The binder covers a patch of the sporulation protein YabP, from Eubacteriales, formed mainly by two stretches of β-strand and the loop that follows the second. Hydrophobic side chains mingle here with charged ones and with accessible backbone groups. The binder is a helical miniprotein of 92 residues. All structures and binding outcomes described here come from computation, and none has been measured.

Target sequence, which may be one domain of the protein: MKNEEYRRMDLAPHNVILENREHLSVSGVSEVISFDENQVSLVTSMGILTVGGQQLHVEKLNLEVGEIAIAGQIEAMVYEEDQLRRRGFWSRLF

Starting binder sequence: SRERERVVMRAYRELVRLFRERVRRAKARGGRHEMEELRELLRIFARILERFLNAVEAGESLEAILELKDELMEEFEEKAEELREEYRRLDQ

Here is the predicted structure of the unmutated complex.
Amino acid sequence: MKNEEYRRMDLAPHNVILENREHLSVSGVSEVISFDENQVSLVTSMGILTVGGQQLHVEKLNLEVGEIAIAGQIEAMVYEEDQLRRRGFWSRLF
Amino acid sequence: SRERERVVMRAYRELVRLFRERVRRAKARGGRHEMEELRELLRIFARILERFLNAVEAGESLEAILELKDELMEEFEEKAEELREEYRRLDQ
């Protein structure tokens, strides 16, 4: 492997593709912070994205590239600022 | 197939249930480094889940997927217990 290839991590920009409110593809993801059938919360380059719905589950996960695919009945998507130093916020997500 | 999807979803839910149980226990303990412990637990689980999902996407047989699920559950429990003990020592 060439040094440039390993140093140039393919960090995808943050994109969200929602199909039929049933399949959600998200890029620019660095962490997944909940795995609930009603809620999946993601740390993204653009803030914390919380996906709400029913029967949610992760279909694909590649954190090396920062990609996740979520399936289910998607009802809401809410962004919050990623304030990692705000301990109280993180406590509420767990 | 629908049957495959049902079995895979059952296995997925078993993995998530195991993770959520460990999160609940770590919160109940409330150690001095609770948030650090929870973040590490999450990282362990994310790697476990990624391996499971990769096998499903690769089209491995249902028997192989269920066997992998059992192995991953055992690995998660072992690593989660090691993590719990590590943080318990740090809290003393």
């Amino acid at each position: 492997m060439k040094n440039e290839e390993y140093r140039r991590m393919d960090l995808a920009p943050h994109n969200v593709i929602l199909e039929n409110r049933e399949h959600l593809s998200v890029s620019g993801v660095s962490e997944v912070i909940s795995f609930d059938e009603n809620q999946v919360s993601l740390v993204t380059s653009m803030g914390i994205l919380t996906v709400g719905g029913q029967q949610l589950h992760v279909e694909k996960l590649n954190l090396e590239v920062g990609e996740i695919a979520i399936a289910g009945q998607i009802e809401a998507m809410v962004y919050e600022e990623d304030q990692l130093r705000r301990r109280g916020f993180w406590s509420r997500l767990f | 197939s629908r049957e495959r999807e049902r079995v895979v979803m059952r296995a997925y839910r078993e993995l998530v249930r195991l993770f959520r149980e460990r999160v609940r226990r770590a919160k109940a303990r409330g150690g001095r480094h609770e948030m650090e412990e929870l973040r590490e637990l999450l990282r362990i689980f994310a790697r476990i889940l990624e391996r499971f999902l990769n096998a499903v996407e690769a089209g491995e047989s249902l028997e192989a997927i269920l066997e992998l699920k059992d192995e991953l559950m055992e690995e998660f429990e072992e690593k989660a217990e090691e993590l719990r003990e590590e943080y318990r020592r740090l809290d003393q």

In the starting model, the binder's first helix meets target His57, Val58 and Asp36. Its second helix lies across the strands, touching target Val32, Ile33, Phe35 and Val58 through Leu61, and forms salt bridges with Glu31 and Lys60. Both helices also reach the target's C-terminal tail, around Trp90 and Phe94. Each mutant is made from, and compared with, the working design, meaning the best one up to that point. All replacements are in the binder.

A46G is predicted to destabilize the complex severely. Binder Ala46, in the second helix, only grazes target Leu61 and Leu63, yet the glycine mutant cannot be placed on the target with confidence. Glycine removes the little nonpolar surface offered to these leucines and makes a helix more flexible, and either effect could be responsible. Ala46 stays.

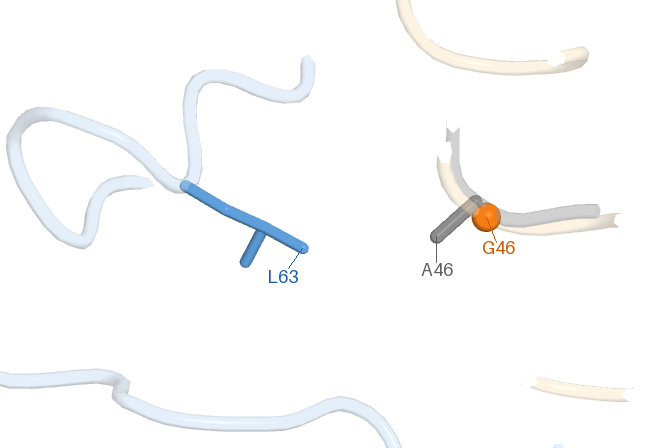
A46G beside target Leu63, with the old side chain in gray, the new one in orange and target residues in blue. Here and below, any dashes link polar atoms that lie close in one sampled model; the discussion ignores those that don't recur across predictions.

F19Y is computed to be favorable. In the first helix, binder Phe19 makes only glancing contact with target Phe35, whereas tyrosine packs against it. The replacement keeps the aromatic ring and adds a hydroxyl, and the closer fit to Phe35 plausibly explains the gain. Elsewhere, binder Lys27 loses its hydrogen bond and packing with target Phe94, and binder Met35 leaves Trp90, which suggests that these tail contacts are dispensable. The mutant becomes the working design.

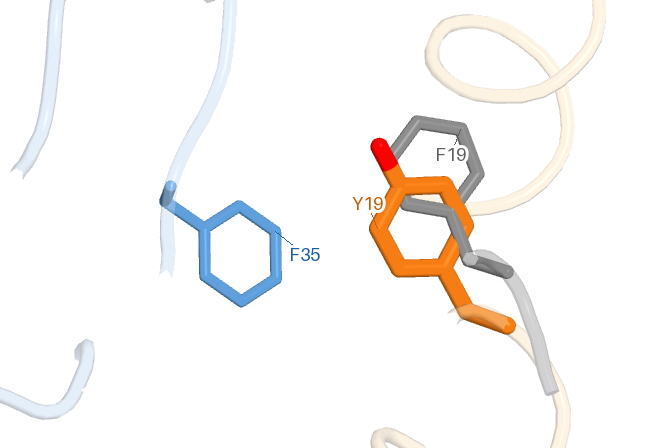
F19Y with target Phe35.

L42I brings a predicted gain and is carried forward. Leucine and isoleucine at this second-helix position both rest on target Val32, Ile33 and Phe35, so the partners alone do not explain the difference. The β-branched side chain may seat the helix a little differently on the strand: binder Leu49 now packs against target Phe35, and binder Met35 regains Trp90.

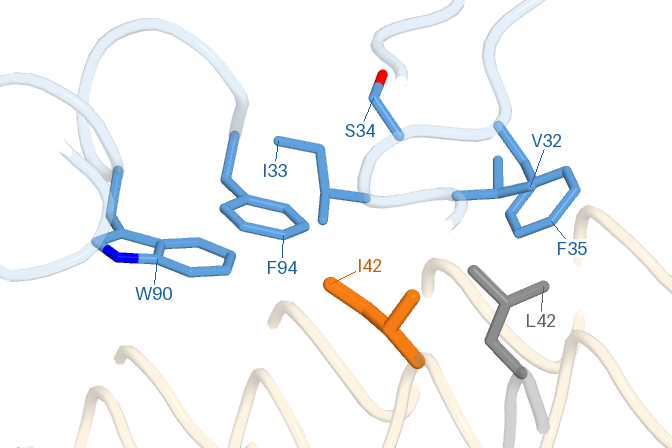
L42I with target Val32, Ile33, Ser34, Phe35, Trp90 and Phe94.

Y12F is predicted to be highly damaging. Binder Tyr12, in the first helix, lies against target His57 and Val58 and forms a hydrogen bond with the Val58 backbone. With phenylalanine, no reliable binding arrangement emerges. Because only the hydroxyl is removed, its bond to the strand is probably an important anchor that the ring alone cannot replace. Tyr12 is retained.

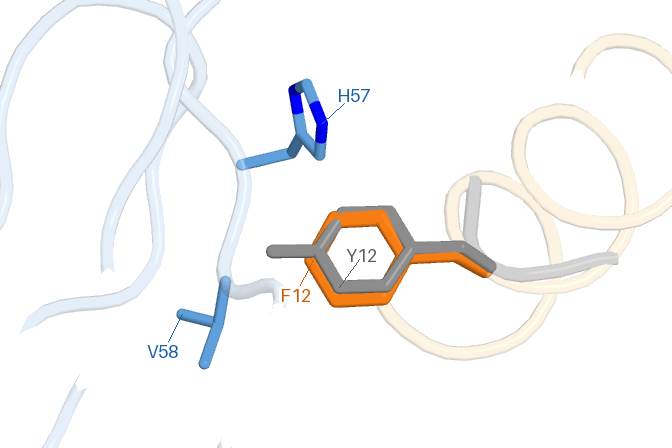
Y12F, laid onto the earlier design's pose, with target His57 and Val58.

E50D gives a large predicted loss. From the second helix, binder Glu50 packs against target Leu61 and hydrogen bonds to the backbone of Leu63, where the strand turns into a loop. The aspartate mutant has no dependable position on the target. Aspartate keeps the charge but is one methylene shorter, so it probably cannot both cover Leu61 and reach the loop. The working design keeps Glu50.

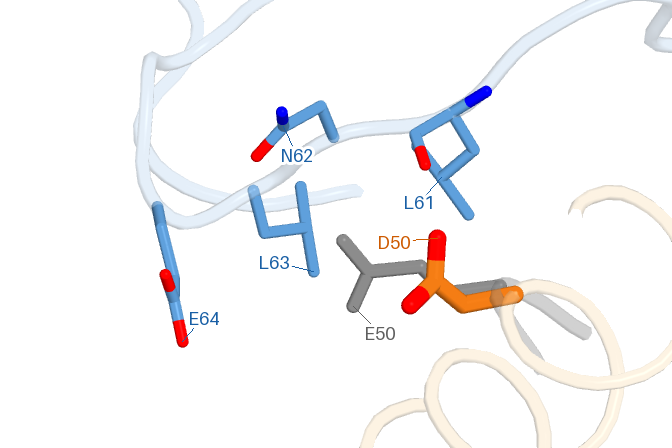
E50D with target Leu61, Asn62, Leu63 and Glu64.

R20Q is predicted to be tolerated, with essentially no change. Binder Arg20, in the first helix, forms a salt bridge with target Asp36 in the starting model, but in the working design it merely brushes Phe35 and Asp36. Glutamine does the same. The positive charge therefore seems to add little here, and the replacement is not adopted.

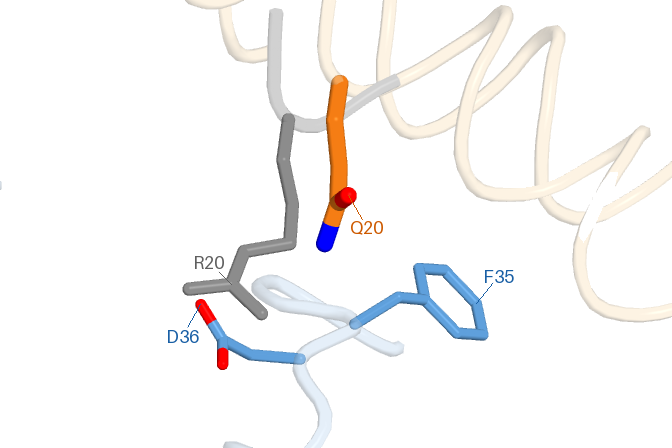
R20Q with target Phe35 and Asp36.

The double mutant R39H and L53T is computed to be strongly unfavorable. Both positions lie in the second helix, where binder Arg39 forms a salt bridge with target Glu31 and leans on Trp90, and binder Leu53 covers Val58, Glu59 and Lys60. The mutant yields no trustworthy model of the complex. Histidine is shorter than arginine and mostly uncharged, while threonine is smaller, more polar and less suited to a helix than leucine. Either could weaken the interface, and their shares cannot be separated. Neither is kept.

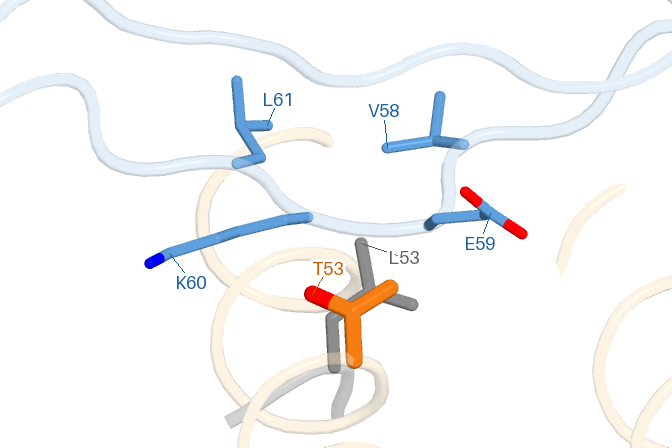
L53T with target Val58, Glu59, Lys60 and Leu61.

For F45S, the predicted loss is large. Binder Phe45 packs its ring from the second helix against target Phe35, which serine scarcely reaches. Binder Arg39 also loses its salt bridge with target Glu31 and binder Met35 comes away from Trp90, although binder Glu50 picks up Asn62. A small polar side chain probably leaves Phe35 poorly covered and lets the helix shift. Phe45 remains.

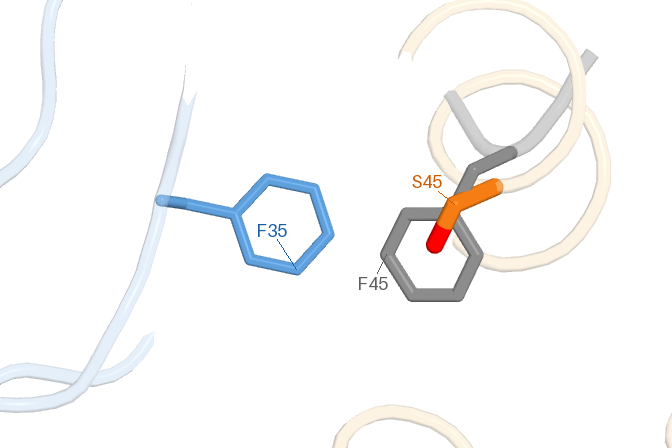
F45S with target Phe35.

L49K is predicted to destabilize the complex greatly. Binder Leu49, in the second helix, touches both target Phe35 and Val58, linking the two strand segments. In the mutant the binder adopts a different pose, with the lysine forming a salt bridge to target Glu31. A charge is probably unwelcome in the nonpolar space that leucine fills, and the new ion pair does not make up for the original arrangement. The replacement is discarded.

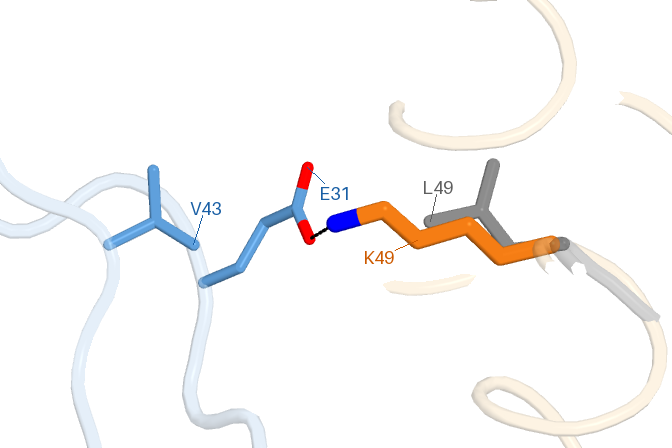
L49K, with the old binder laid onto the new pose, beside target Glu31 and Val43.

E50N is computed to be very unfavorable. As with aspartate, the binder can no longer be positioned with confidence, in contrast to the defined contacts of binder Glu50 with target Leu61 and the Leu63 backbone. Asparagine can form hydrogen bonds but is as short as aspartate. Since the charged and the neutral replacement both fare badly, insufficient reach is the simplest shared explanation. Glu50 stays in place.

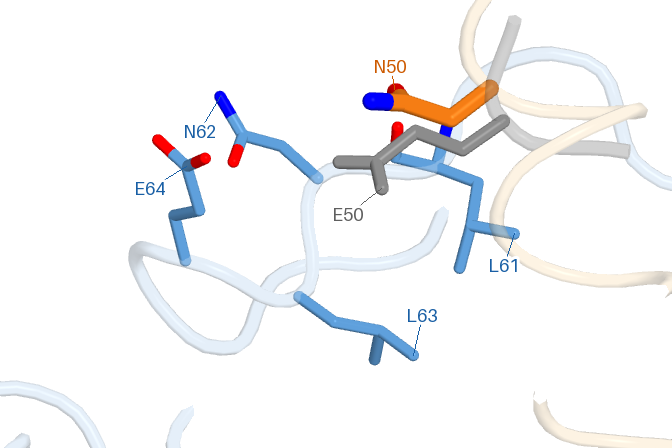
E50N with target Leu61, Asn62, Leu63 and Glu64.

Together, L49F and E57A are predicted to be severely damaging. Phenylalanine at binder position 49 keeps the contacts of leucine with target Phe35 and Val58. Farther along the second helix, binder Glu57 packs against target Lys60 and forms a salt bridge with it, whereas alanine makes no lasting contact. The lost ion pair is the visible change, but the bulkier ring may also fit poorly, and this mutant cannot distinguish the two causes. The working design is unchanged.

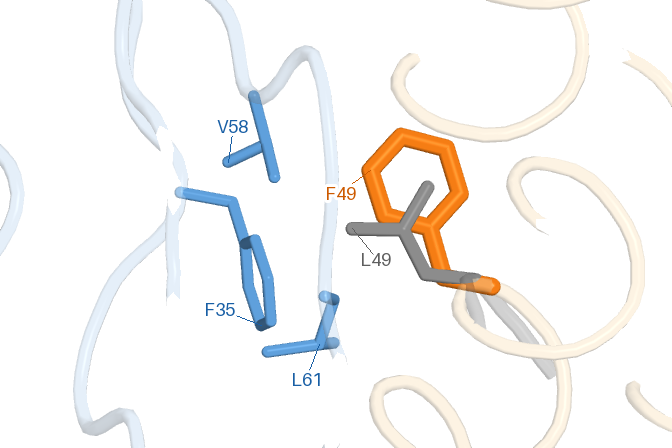
L49F with target Phe35, Val58 and Leu61.

M35F is computed to be neutral. Binder Met35, in the second helix, rests against Arg87 and Trp90 in the target's tail, and phenylalanine has the same partners. This peripheral site appears to accept a flexible or an aromatic nonpolar side chain about equally. Met35 is left as it is.

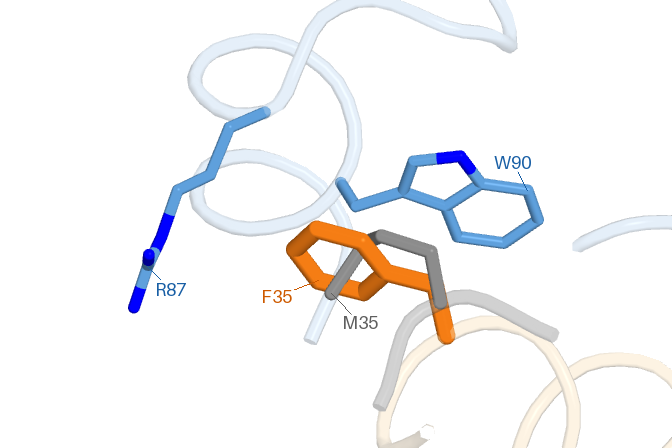
Binder replacement M35F with target Arg87 and Trp90.

The combination of R20H and E78R is predicted to be advantageous. Where binder Arg20 only skims target Phe35 and Asp36, histidine hydrogen bonds to the Phe35 backbone and packs against Asp36. Binder position 78, in the third helix, has no stable target contact as either glutamate or arginine. Binder Tyr12 loses its packing on target Val58 but keeps the backbone bond, and binder Met35 leaves Trp90. The compact histidine ring, able to bond to the strand, offers a plausible explanation, but the charge reversal at position 78 could contribute indirectly, and neither is tested alone. Both enter the working design.

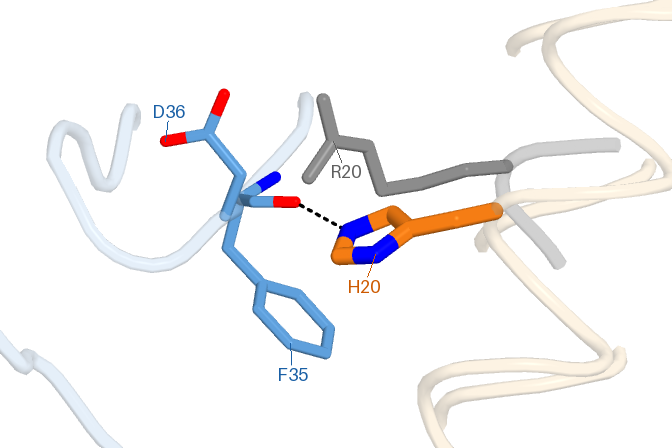
R20H with target Phe35 and Asp36.

L49F on its own produces a large predicted loss. The ring again contacts target Phe35 and Val58, as leucine does, but binder Glu50 loses its hydrogen bond to the target Leu63 backbone. The extra bulk may push the helix out of position. This suggests that L49F could account for the earlier loss without E57A, although the background now differs slightly. Taken with the lysine mutant, it points to a site that selects for both nonpolar character and size. Leu49 is retained.

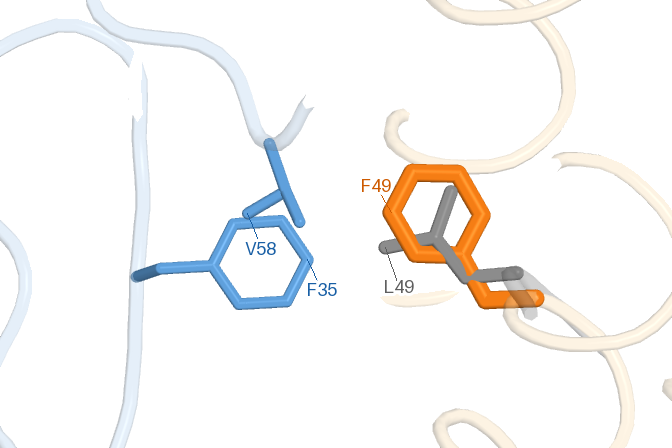
L49F with target Phe35 and Val58.

R39N is computed to be unfavorable. Binder Arg39 forms a salt bridge with target Glu31, while the short, neutral asparagine has no persistent contact with the target. Loss of this ion pair is the likely cause. The penalty is smaller than for R39H with L53T, consistent with a supporting role for the arginine, which stays.

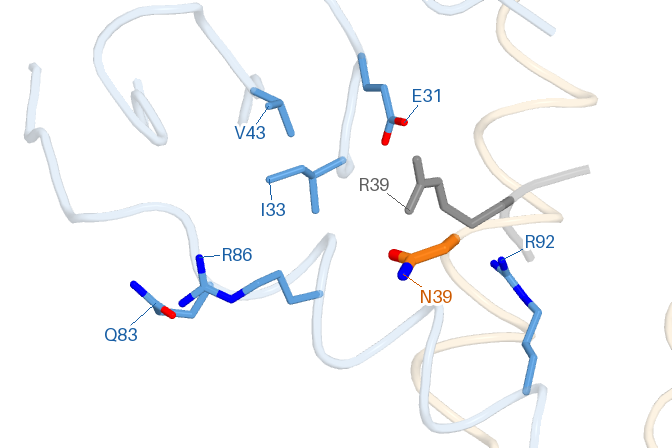
R39N with target Glu31, Ile33, Val43, Gln83, Arg86 and Arg92.

L53F is predicted to destabilize the complex markedly. Phenylalanine lies against target Val58, Glu59 and Lys60, just as binder Leu53 does, so the contacts do not explain the result. One possibility is that a large, rigid ring conforms to this stretch of strand less well than leucine. The replacement is not taken up.

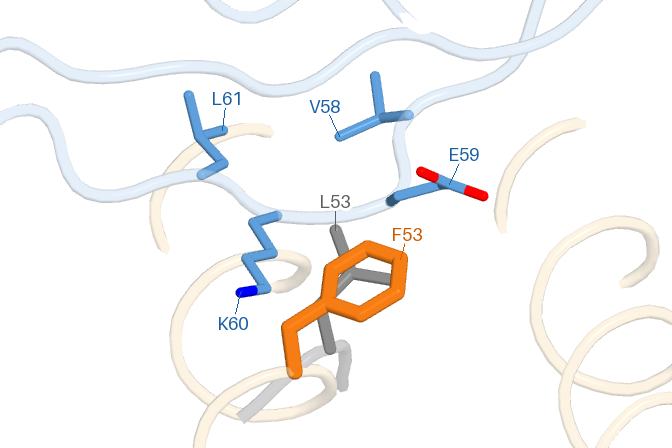
L53F with target Val58, Glu59, Lys60 and Leu61.

A46L is predicted to stabilize the complex. Binder Ala46 makes only marginal contact with target Leu61 and Leu63, whereas leucine packs against both and extends to Val32. Binder Ile42 also gains contact with target Ser34. Leucine appears to fill a hydrophobic space that alanine leaves partly empty. The computed order of glycine, alanine and leucine at this position supports that reading. The mutant becomes the working design.

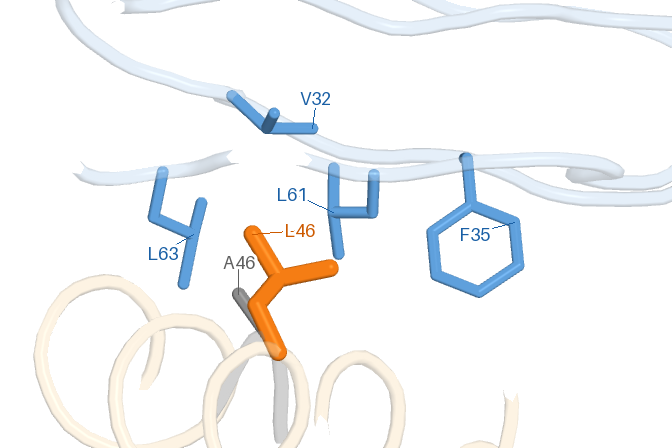
A46L with target Val32, Phe35, Leu61 and Leu63.

The best design overall therefore carries F19Y, R20H, L42I, A46L and E78R. It is computed to be far more favorable than the starting binder, and its interface is predicted with confidence.

Final binder sequence: SRERERVVMRAYRELVRLYHERVRRAKARGGRHEMEELRELIRIFLRILERFLNAVEAGESLEAILELKDELMEEFERKAEELREEYRRLDQ

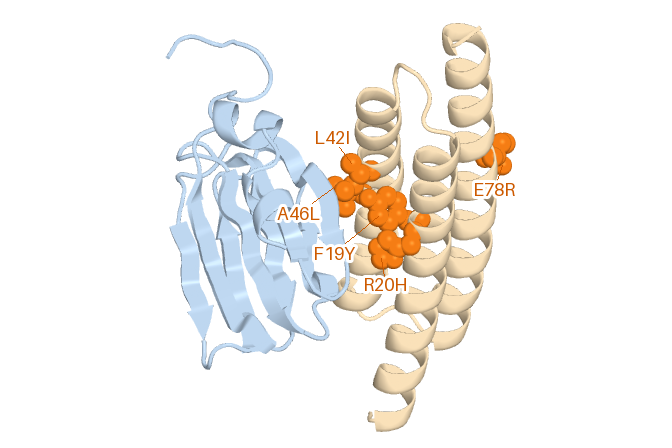
The whole final complex, with the target in pale blue, the binder in pale orange and side chains that differ from the start as orange spheres.

The predictions favor a binder that covers the nonpolar surface of the YabP strands with closely fitted side chains. Target Phe35 is best served by aromatic residues, binder Tyr19 and Phe45, with Val16 alongside. Aliphatic residues carry the rest of the second helix: binder Ile42 on target Val32 and Ser34, Leu46 on Val32, Leu61 and Leu63, Leu49 on Val58, and Leu53 along Val58 through Lys60. Added bulk is favored at position 46, but phenylalanine is disfavored at 49 and 53.

Around this core, the models favor polar groups that reach the target backbone: the hydroxyl of binder Tyr12 at target Val58, the full length of binder Glu50 at Leu63, and possibly binder His20 at Phe35. Binder Arg39, joined by Arg43, supplies a long cationic partner for target Glu31. Contacts with the target's tail seem to matter less and are absent from the final interface. The changes to avoid, by these predictions, are removing the hydroxyl at binder position 12, shortening the side chain at 39 or 50, placing a small polar residue at 45, glycine at 46 or a charge at 49, and forcing aromatic rings into positions 49 and 53.